The target was a bacterial cytoplasmic protein, or possibly one domain of it.

Target sequence: MTIYIALLRGINVGGKNIIKMANLRQALESIGLCGVKTYIQSGNVLFKSNEEEEVLRKKIENQIEDVFGFSVKVVLRRAQDLEMIIENCPFSKEAISEAEASSKVESLYVSLLTHAPSEEKIECLNDYRNENDDYIIKGREVFLLFRNSIRNSKLANNLHRLDVPYTVRNWKTINKLMLLAKDMEK

Starting minibinder: MEELRKILKEEKNKLLALLNREGVKEKVKKALSENEPEVFVAYAVYGEDDDVVDDIILYLENIDVDDPLVSEDELKDVLSGTKQAIEIVKKAL

Backbone model:
């Protein structure tokens, strides 16, 4: 069985799309996902399955809508994909350390996309790069480095211009999910 | 583990009490959004206004600290974030 991580977009935020993690685990177990575990209320779900990514994404999105009554975009990664994301981070440790030294919040984020964006759409994002907001796109990942809060970033607020469904997680959460996924292999 | 759950209940209740005091939410909103505790970050990049104070309250009210299905890892991370948030709030007041 493959270990998958499902990352839900936009639940339990701004008083909207409220999902209790216990109810989410129960709903996903009911459609046959194995060993369902959640981490924090932003909707990080680890499970085992033999099904393909696209089939799983549709099943999960459909089940959430059926049970909770609203649409949620879901991004999937395999545990090995997440490991590659961590290993292939394009920002140097020095650059990350400098950004973290200047920031009172997490500086390194990843936008995980369902599909690689087109070059045309990538060009639409160039206007939002500046001395405090930087990004590097690798396949289905946008690595984001902020010297200030992500909440004040025009770059972060314009990621939708890539025209691909996505969700964002900070680097600490990405690494925690990898550790939890490795623990499931044991 | 029982000690971790006890400490988290105490810190969670302390933070909720601070945030529910008259006028505190508005006074600390900027500080929390600029120094945002890591575990409470929920990014919905839709161009909608985020309210980090409401997100923290939502998390703390919805986590069942005594639920055995809530992992020790999550409890530790929530506790760390709760302590961080308390320090940010106290500094802003």
């Amino acid at each position: 069985m493959t270990i998958y991580i499902a990352l839900l977009r936009g639940i339990n935020v701004g008083g909207k799309n409220i999902i209790k993690m216990a109810n989410l685990r129960q709903a996903l177990e009911s459609i046959g996902l194995c060993g369902v575990k959640t981490y924090i209320q932003s909707g990080n779900v680890l499970f085992k399955s033999n099904e393909e990514e696209e089939v799983l994404r549709k099943k999960i999105e459909n089940q959430i809508e059926d049970v909770f009554g609203f649409s949620v975009k879901v991004v999937l990664r395999r545990a090995q994909d997440l490991e590659m994301i961590i290993e292939n981070c394009p920002f140097s440790k020095e650059a990350i350390s400098e950004a973290e030294a200047s920031s009172k919040v997490e500086s390194l984020y990843v936008s995980l996309l369902t599909h690689a964006p087109s070059e045309e759409k990538i060009e639409c994002l160039n206007d939002y790069r500046n001395e405090n907001d930087d990004y590097i796109i690798k396949g289905r990942e946008v690595f984001l480095l902020f010297r200030n809060s992500i909440r004040n970033s025009k770059l972060a607020n314009n990621l939708h211009r890539l025209d691909v469904p996505y969700t964002v997680r900070n680097w600490k959460t990405i690494n925690k999910l990898m550790l939890l996924a490795k623990d499931m292999e044991k | 583990m029982e000690e971790l759950r006890k400490i988290l209940k105490e810190e969670k209740n302390k933070l909720l009490a601070l945030l529910n005091r008259e006028g505190v939410k508005e006074k600390v909103k900027k500080a929390l959004s600029e120094n945002e505790p890591e575990v409470f970050v929920a990014y919905a990049v839709y161009g909608e206004d985020d309210d980090v104070v409401d997100d923290i309250i939502l998390y703390l009210e919805n986590i069942d600290v005594d639920d055995p299905l809530v992992s020790e890892d999550e409890l530790k991370d929530v506790l760390s974030g709760t302590k961080q948030a308390i320090e940010i709030v106290k500094k802003a007041l």

All structures and binding changes described here were computed predictions, not laboratory measurements.

The first variant changed L to Y at position 69, where a binder loop grazed target R25. For this variant, predicted binding stayed about the same. The larger ring rested against R25, but binder D77 stopped packing against target Y39, so the effects may have cancelled. The starting sequence remained the working design.

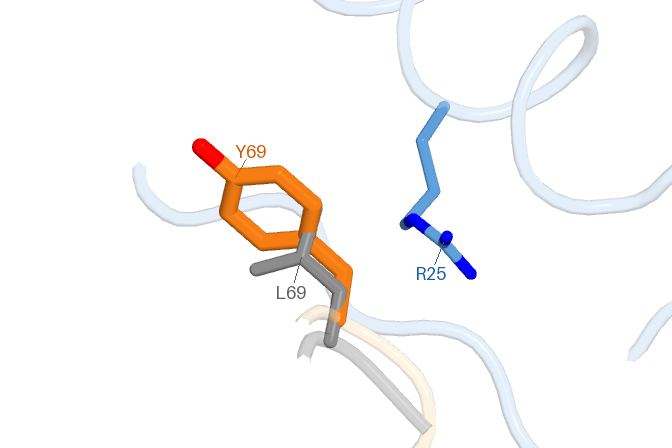
L to Y at position 69 beside target R25, with the old side chain gray, the new one orange and target residues blue. In every panel, a dashed line is a polar contact in that particular model; the text goes by what most predictions agree on, which may be fewer bonds.

The next mutation was S to E at position 33, in the binder's second helix, whose backbone hydrogen-bonded there to target S149. Taken on its own, it appeared neutral for predicted binding and was not kept. The glutamate only skimmed target V105, S149 and R151, forming no salt bridge. The S149 bond disappeared, as did one from binder D55 to target G14, without evident cost.

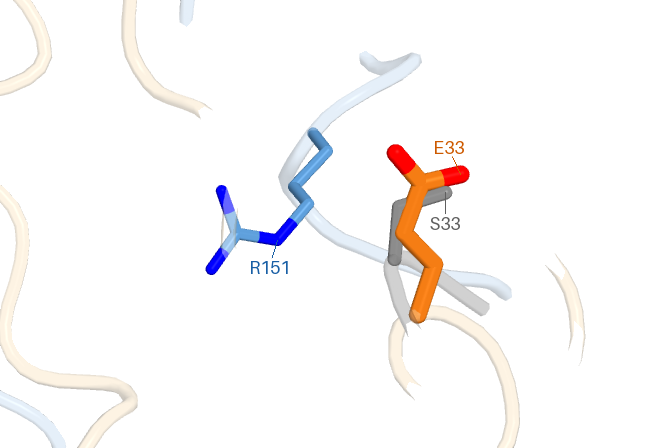
S to E at position 33, with target R151.

Another variant combined Y to R at position 43 with D to I at position 55. Binder loop residue Y43 had packed against target Y109 and I150, while D55, in the binder's third helix, bonded to the target's G14 backbone and paired with its R151. Following these mutations, the binder was expected to bind far less tightly. It could not be placed reliably on the target. Removing an acid and adding a base near R151 may have been unfavorable, but neither mutation was tested alone.

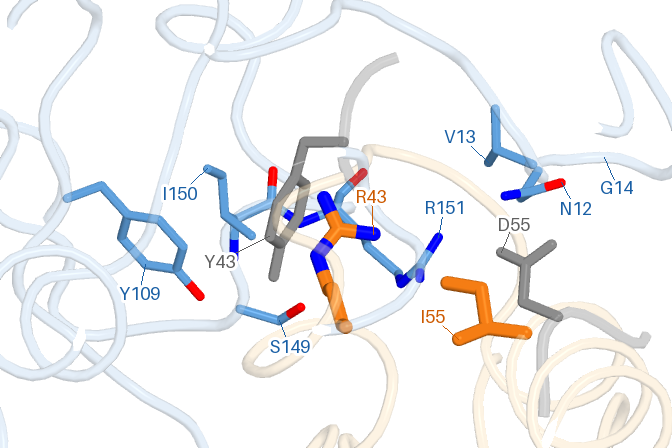
Y to R at position 43 and D to I at position 55, laid onto the working design's pose, with target G14, Y109, I150 and R151.

Three mutations came together: E to Q at position 36, E to M at position 48 and Y to G at position 59. The loop glutamates had formed salt bridges with target R151 and K16, respectively, and the tyrosine had lain against target I40 and Q41. Applied to the working design, the set was predicted to be detrimental to binding. The bound arrangement was uncertain, though lost charge pairs and a flexible glycine within a helix were plausible causes.

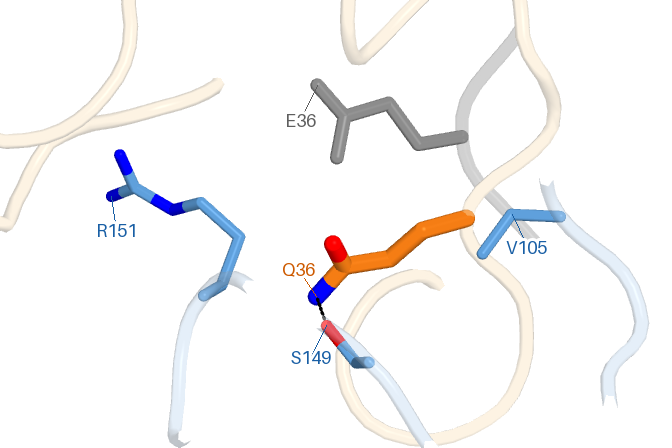
E to Q at position 36, with target V105, S149 and R151.

The binder was then altered by Y to L at position 46, D to S at position 55 and N to I at position 62. The loop tyrosine had contacted target R9 and G10, hydrogen-bonding to R9. The aspartate had held target G14 and R151, and the asparagine had brushed target I18, K20 and Q41. The modelled grip was greatly loosened. No dependable complex emerged, so the loss of polar contacts was only a possible explanation.

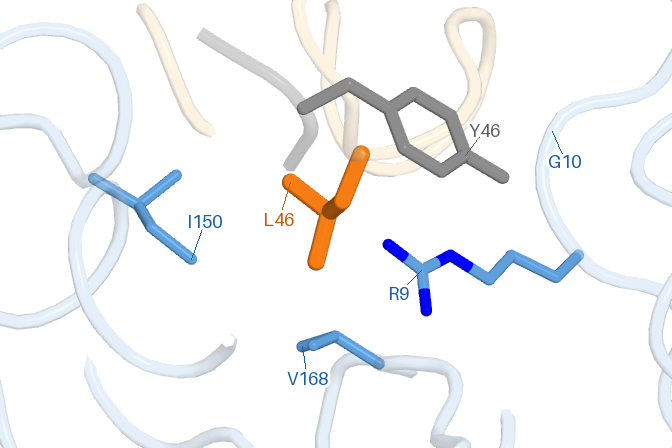
Y to L at position 46, laid onto the working design's pose, with target R9, G10, I150 and V168.

A to V at position 44 was paired with L to F at position 58. The loop alanine had scarcely reached target G10, whereas the helical leucine nestled against target N12 and I18. The change hurt predicted binding. Either larger side chain might have crowded the interface, but the binder's placement was too uncertain to tell.

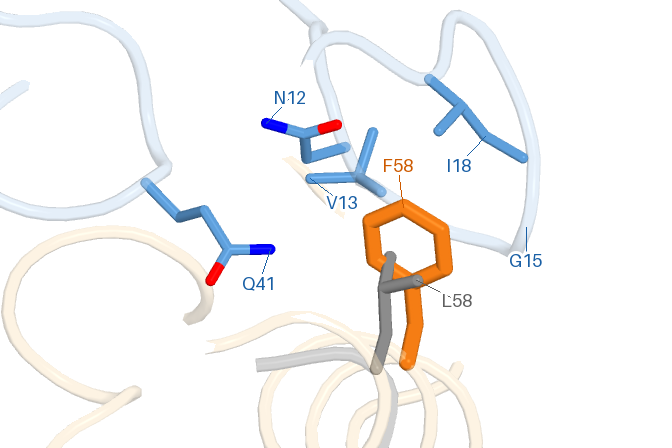
L to F at position 58, with target N12, V13 and I18.

The next variant carried Y to F at position 59 and D to Q at position 73. The tyrosine had packed against target I40 and Q41, and the aspartate, in the fourth helix, against target L180. For this variant, predicted binding improved, and it became the working design. Binder F59 kept the ring's packing and added a backbone hydrogen bond to target Q41, while the glutamine only grazed target K176. Binder E38 and N62 gained hydrogen bonds to target N170 and K20, respectively. The hydroxyl seemed dispensable, although neither mutation could be credited separately.

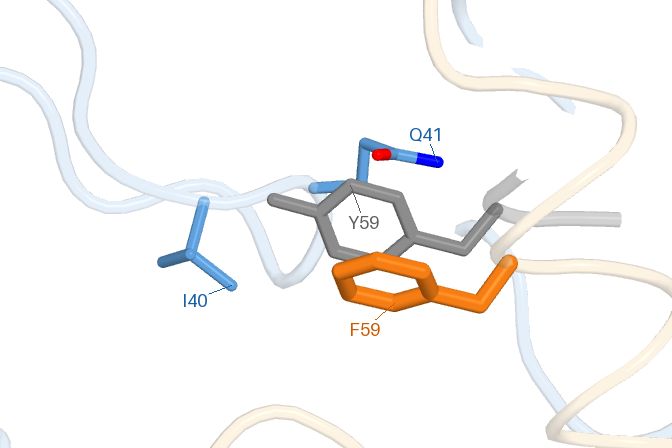
Y to F at position 59, with target I40 and Q41.

V to D at position 45 replaced a loop residue that had lightly touched target N157. Taken on its own, it appeared to favor modelled binding strongly, and was carried forward. The aspartate formed salt bridges with target R9 and R169 and hydrogen bonds to target T167 and the backbones of G10 and V168. Binder V41 and A42 also bonded to target N170. A small carboxylate probably suited this patch of arginines and polar groups, which valine could not satisfy.

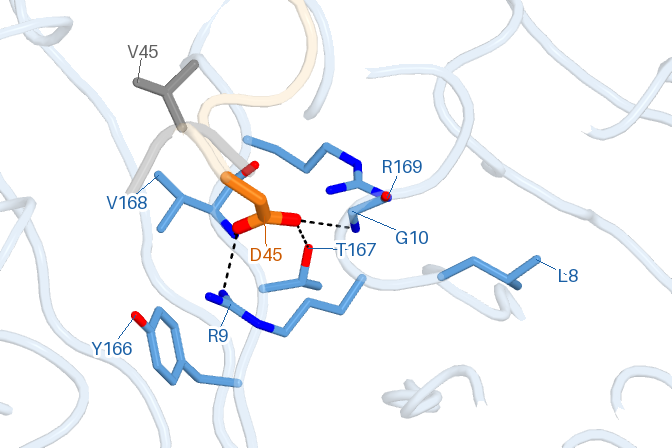
V to D at position 45, with target R9, G10, T167, V168 and R169.

E to S at position 38 removed a loop glutamate that had paired with target K172 and bonded through its backbone to target N170, but sat near the target's like-charged E106. Following this mutation, the binder was expected to bind about as tightly as the working design, which stayed unchanged. Serine kept the backbone bond and leaned against E106. Relief of repulsion may have balanced the lost salt bridge.

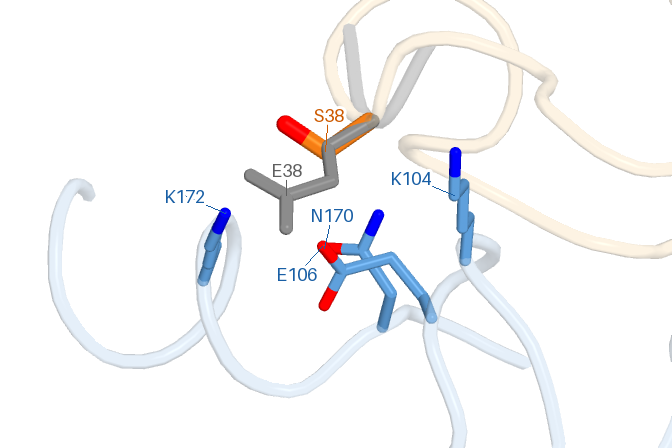
E to S at position 38, with target K104, E106, N170 and K172.

E to S at position 38 was then combined with I to Y at position 63 and Q to D at position 73. The glutamate had engaged target N170 and K172, the loop isoleucine had packed against target Q41, and the glutamine had skimmed target K176. Applied together, these mutations were predicted to benefit binding, and all entered the working design. Binder Y63 added a backbone hydrogen bond to target Q41, and its neighbor N62 also bonded to Q41. The serine retained its N170 bond, and the restored aspartate hardly touched the target. Since serine alone had been neutral, a better fit around Q41 was a plausible, unproven cause.

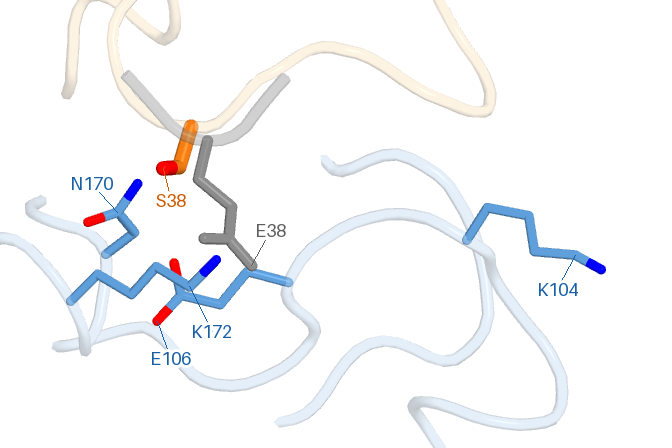
E to S at position 38 in the combined variant, with target K104, E106, N170 and K172.

The binder was next altered by Y to L at position 43 and D to T at position 67. The tyrosine by then rested on target V168, and the loop aspartate paired with target R25. The predicted grip was much weakened. Leucine found contacts with target G10, V13, S42 and R169, but threonine made no lasting contact, and binder N62 lost hydrogen bonds to target N12, I19 and K20. The polar losses probably outweighed the new packing.

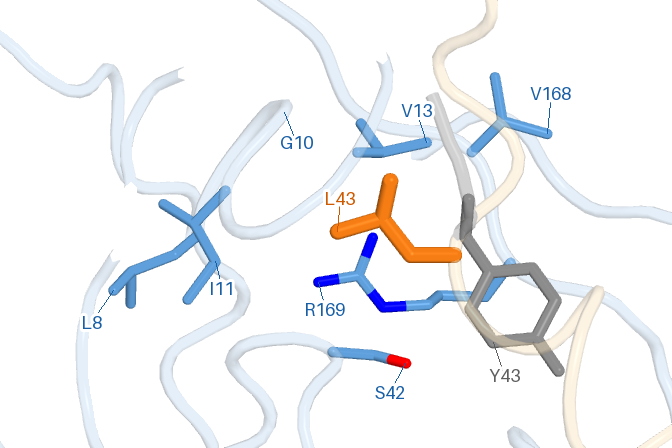
Y to L at position 43, with target G10, V13, S42, V168 and R169.

L to Y at position 58 and F to M at position 59 changed neighbors in the third helix. Leucine had fitted against target N12, V13 and I18, and phenylalanine against target I40 and Q41. The change hurt computed binding. Tyrosine traded target V13 for G15, methionine lost target I40, and binder N62 shed hydrogen bonds. The earlier pair seemed better shaped for these nonpolar side chains.

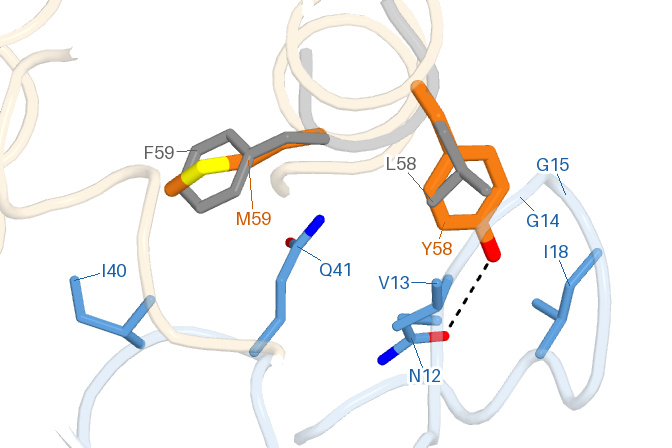
L to Y at position 58 and F to M at position 59, with target N12, V13, G15, I18, I40 and Q41.

E to R at position 36 and Y to H at position 46 replaced loop residues that both met target R151, through a salt bridge and packing, respectively. For this variant, predicted binding deteriorated sharply. The new arginine put positive charge beside R151, histidine only brushed target N157, and binder V52 and D55 lost their packing and salt bridge with R151. Repulsion and lost ring packing may both have disrupted this cluster.

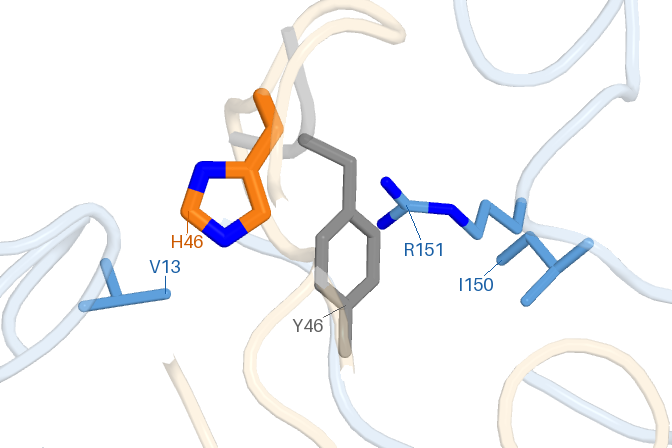
Y to H at position 46, with target V13, I150 and R151.

Another variant joined S to T at position 33, E to Q at position 34 and D to M at position 55. Serine had bonded to target S149, glutamate had grazed target K104 and V105, and aspartate had held target G14 and R151. Taken together, the mutations appeared strongly unfavorable for modelled binding. Contacts at positions 33 and 34 changed little. Methionine still lay against R151 but lacked the salt bridge and G14 bond, and binder D45 lost its pairing with target R9. Removal of the aspartate was the likeliest cause, though it was not isolated.

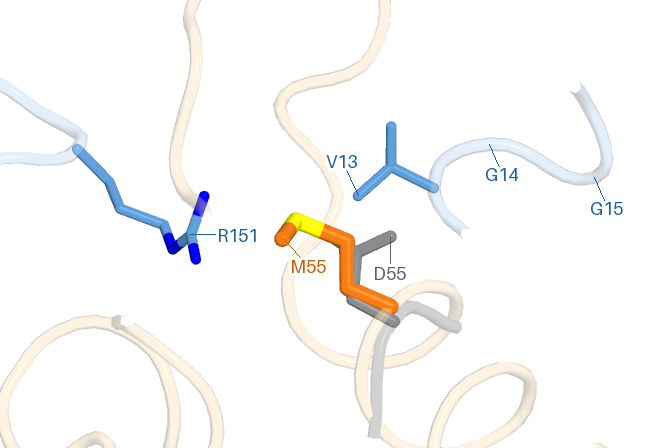
D to M at position 55, with target V13, G14, G15 and R151.

E to K at position 34 and E to K at position 36 reversed two charges, one at the fringe of target K104 and V105, the other paired with target R151. Following these mutations, the binder was expected to bind far less tightly. Binder K34 made only glancing contacts, while binder K36 sat near R151. As with arginine at position 36, repulsion probably contributed.

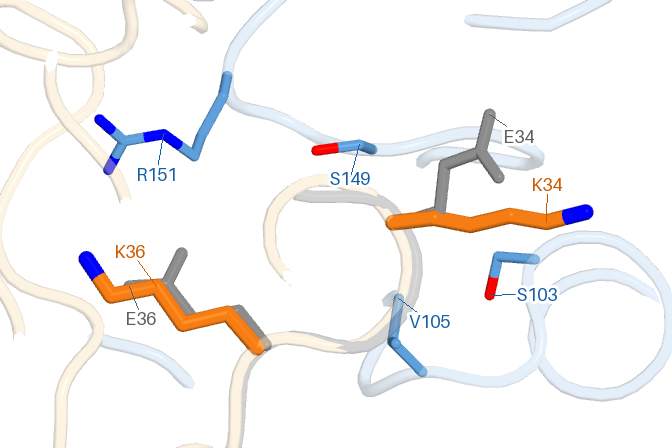
E to K at positions 34 and 36, with target S103, V105, S149 and R151.

The best design overall carried E to S at position 38, V to D at position 45, Y to F at position 59 and I to Y at position 63. Its interface was modelled with confidence, and its predicted binding was far better than that of the start.

Final sequence: MEELRKILKEEKNKLLALLNREGVKEKVKKALSENEPSVFVAYADYGEDDDVVDDIILFLENYDVDDPLVSEDELKDVLSGTKQAIEIVKKAL

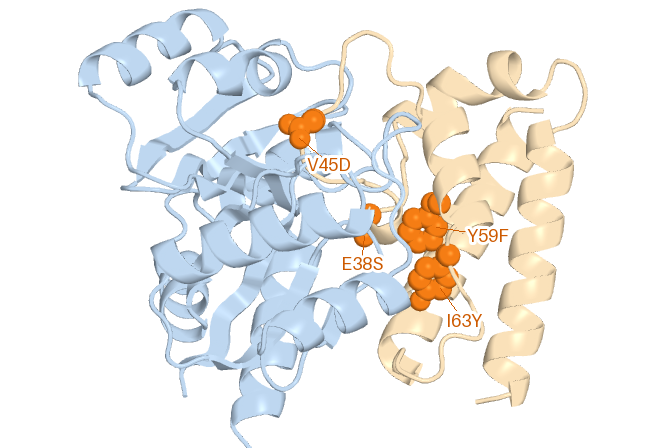
The final complex, with the target pale blue, the binder pale orange and side chains that differ from the start as orange spheres.

The predictions favored a binder that met the target's arginines with acids. The clearest case was aspartate at position 45, facing target R9 and the G10 backbone. Binder E36 and D55 paired with target R151, and binder D67 with target R25, though these were only tested in combined mutations. For packing, the favored binder residues were Y43 against target V168, Y46 against target R151, L58 against target V13 and I18, and F59 and Y63 around target I40 and Q41, with binder N62 supplying hydrogen bonds. Binder positions 33, 38 and 69 tolerated the single mutations tried. The predictions argued against variants that put positive charge at position 36, removed the acid at 55, replaced the rings at 43, 46 or 59, or enlarged the leucine at 58.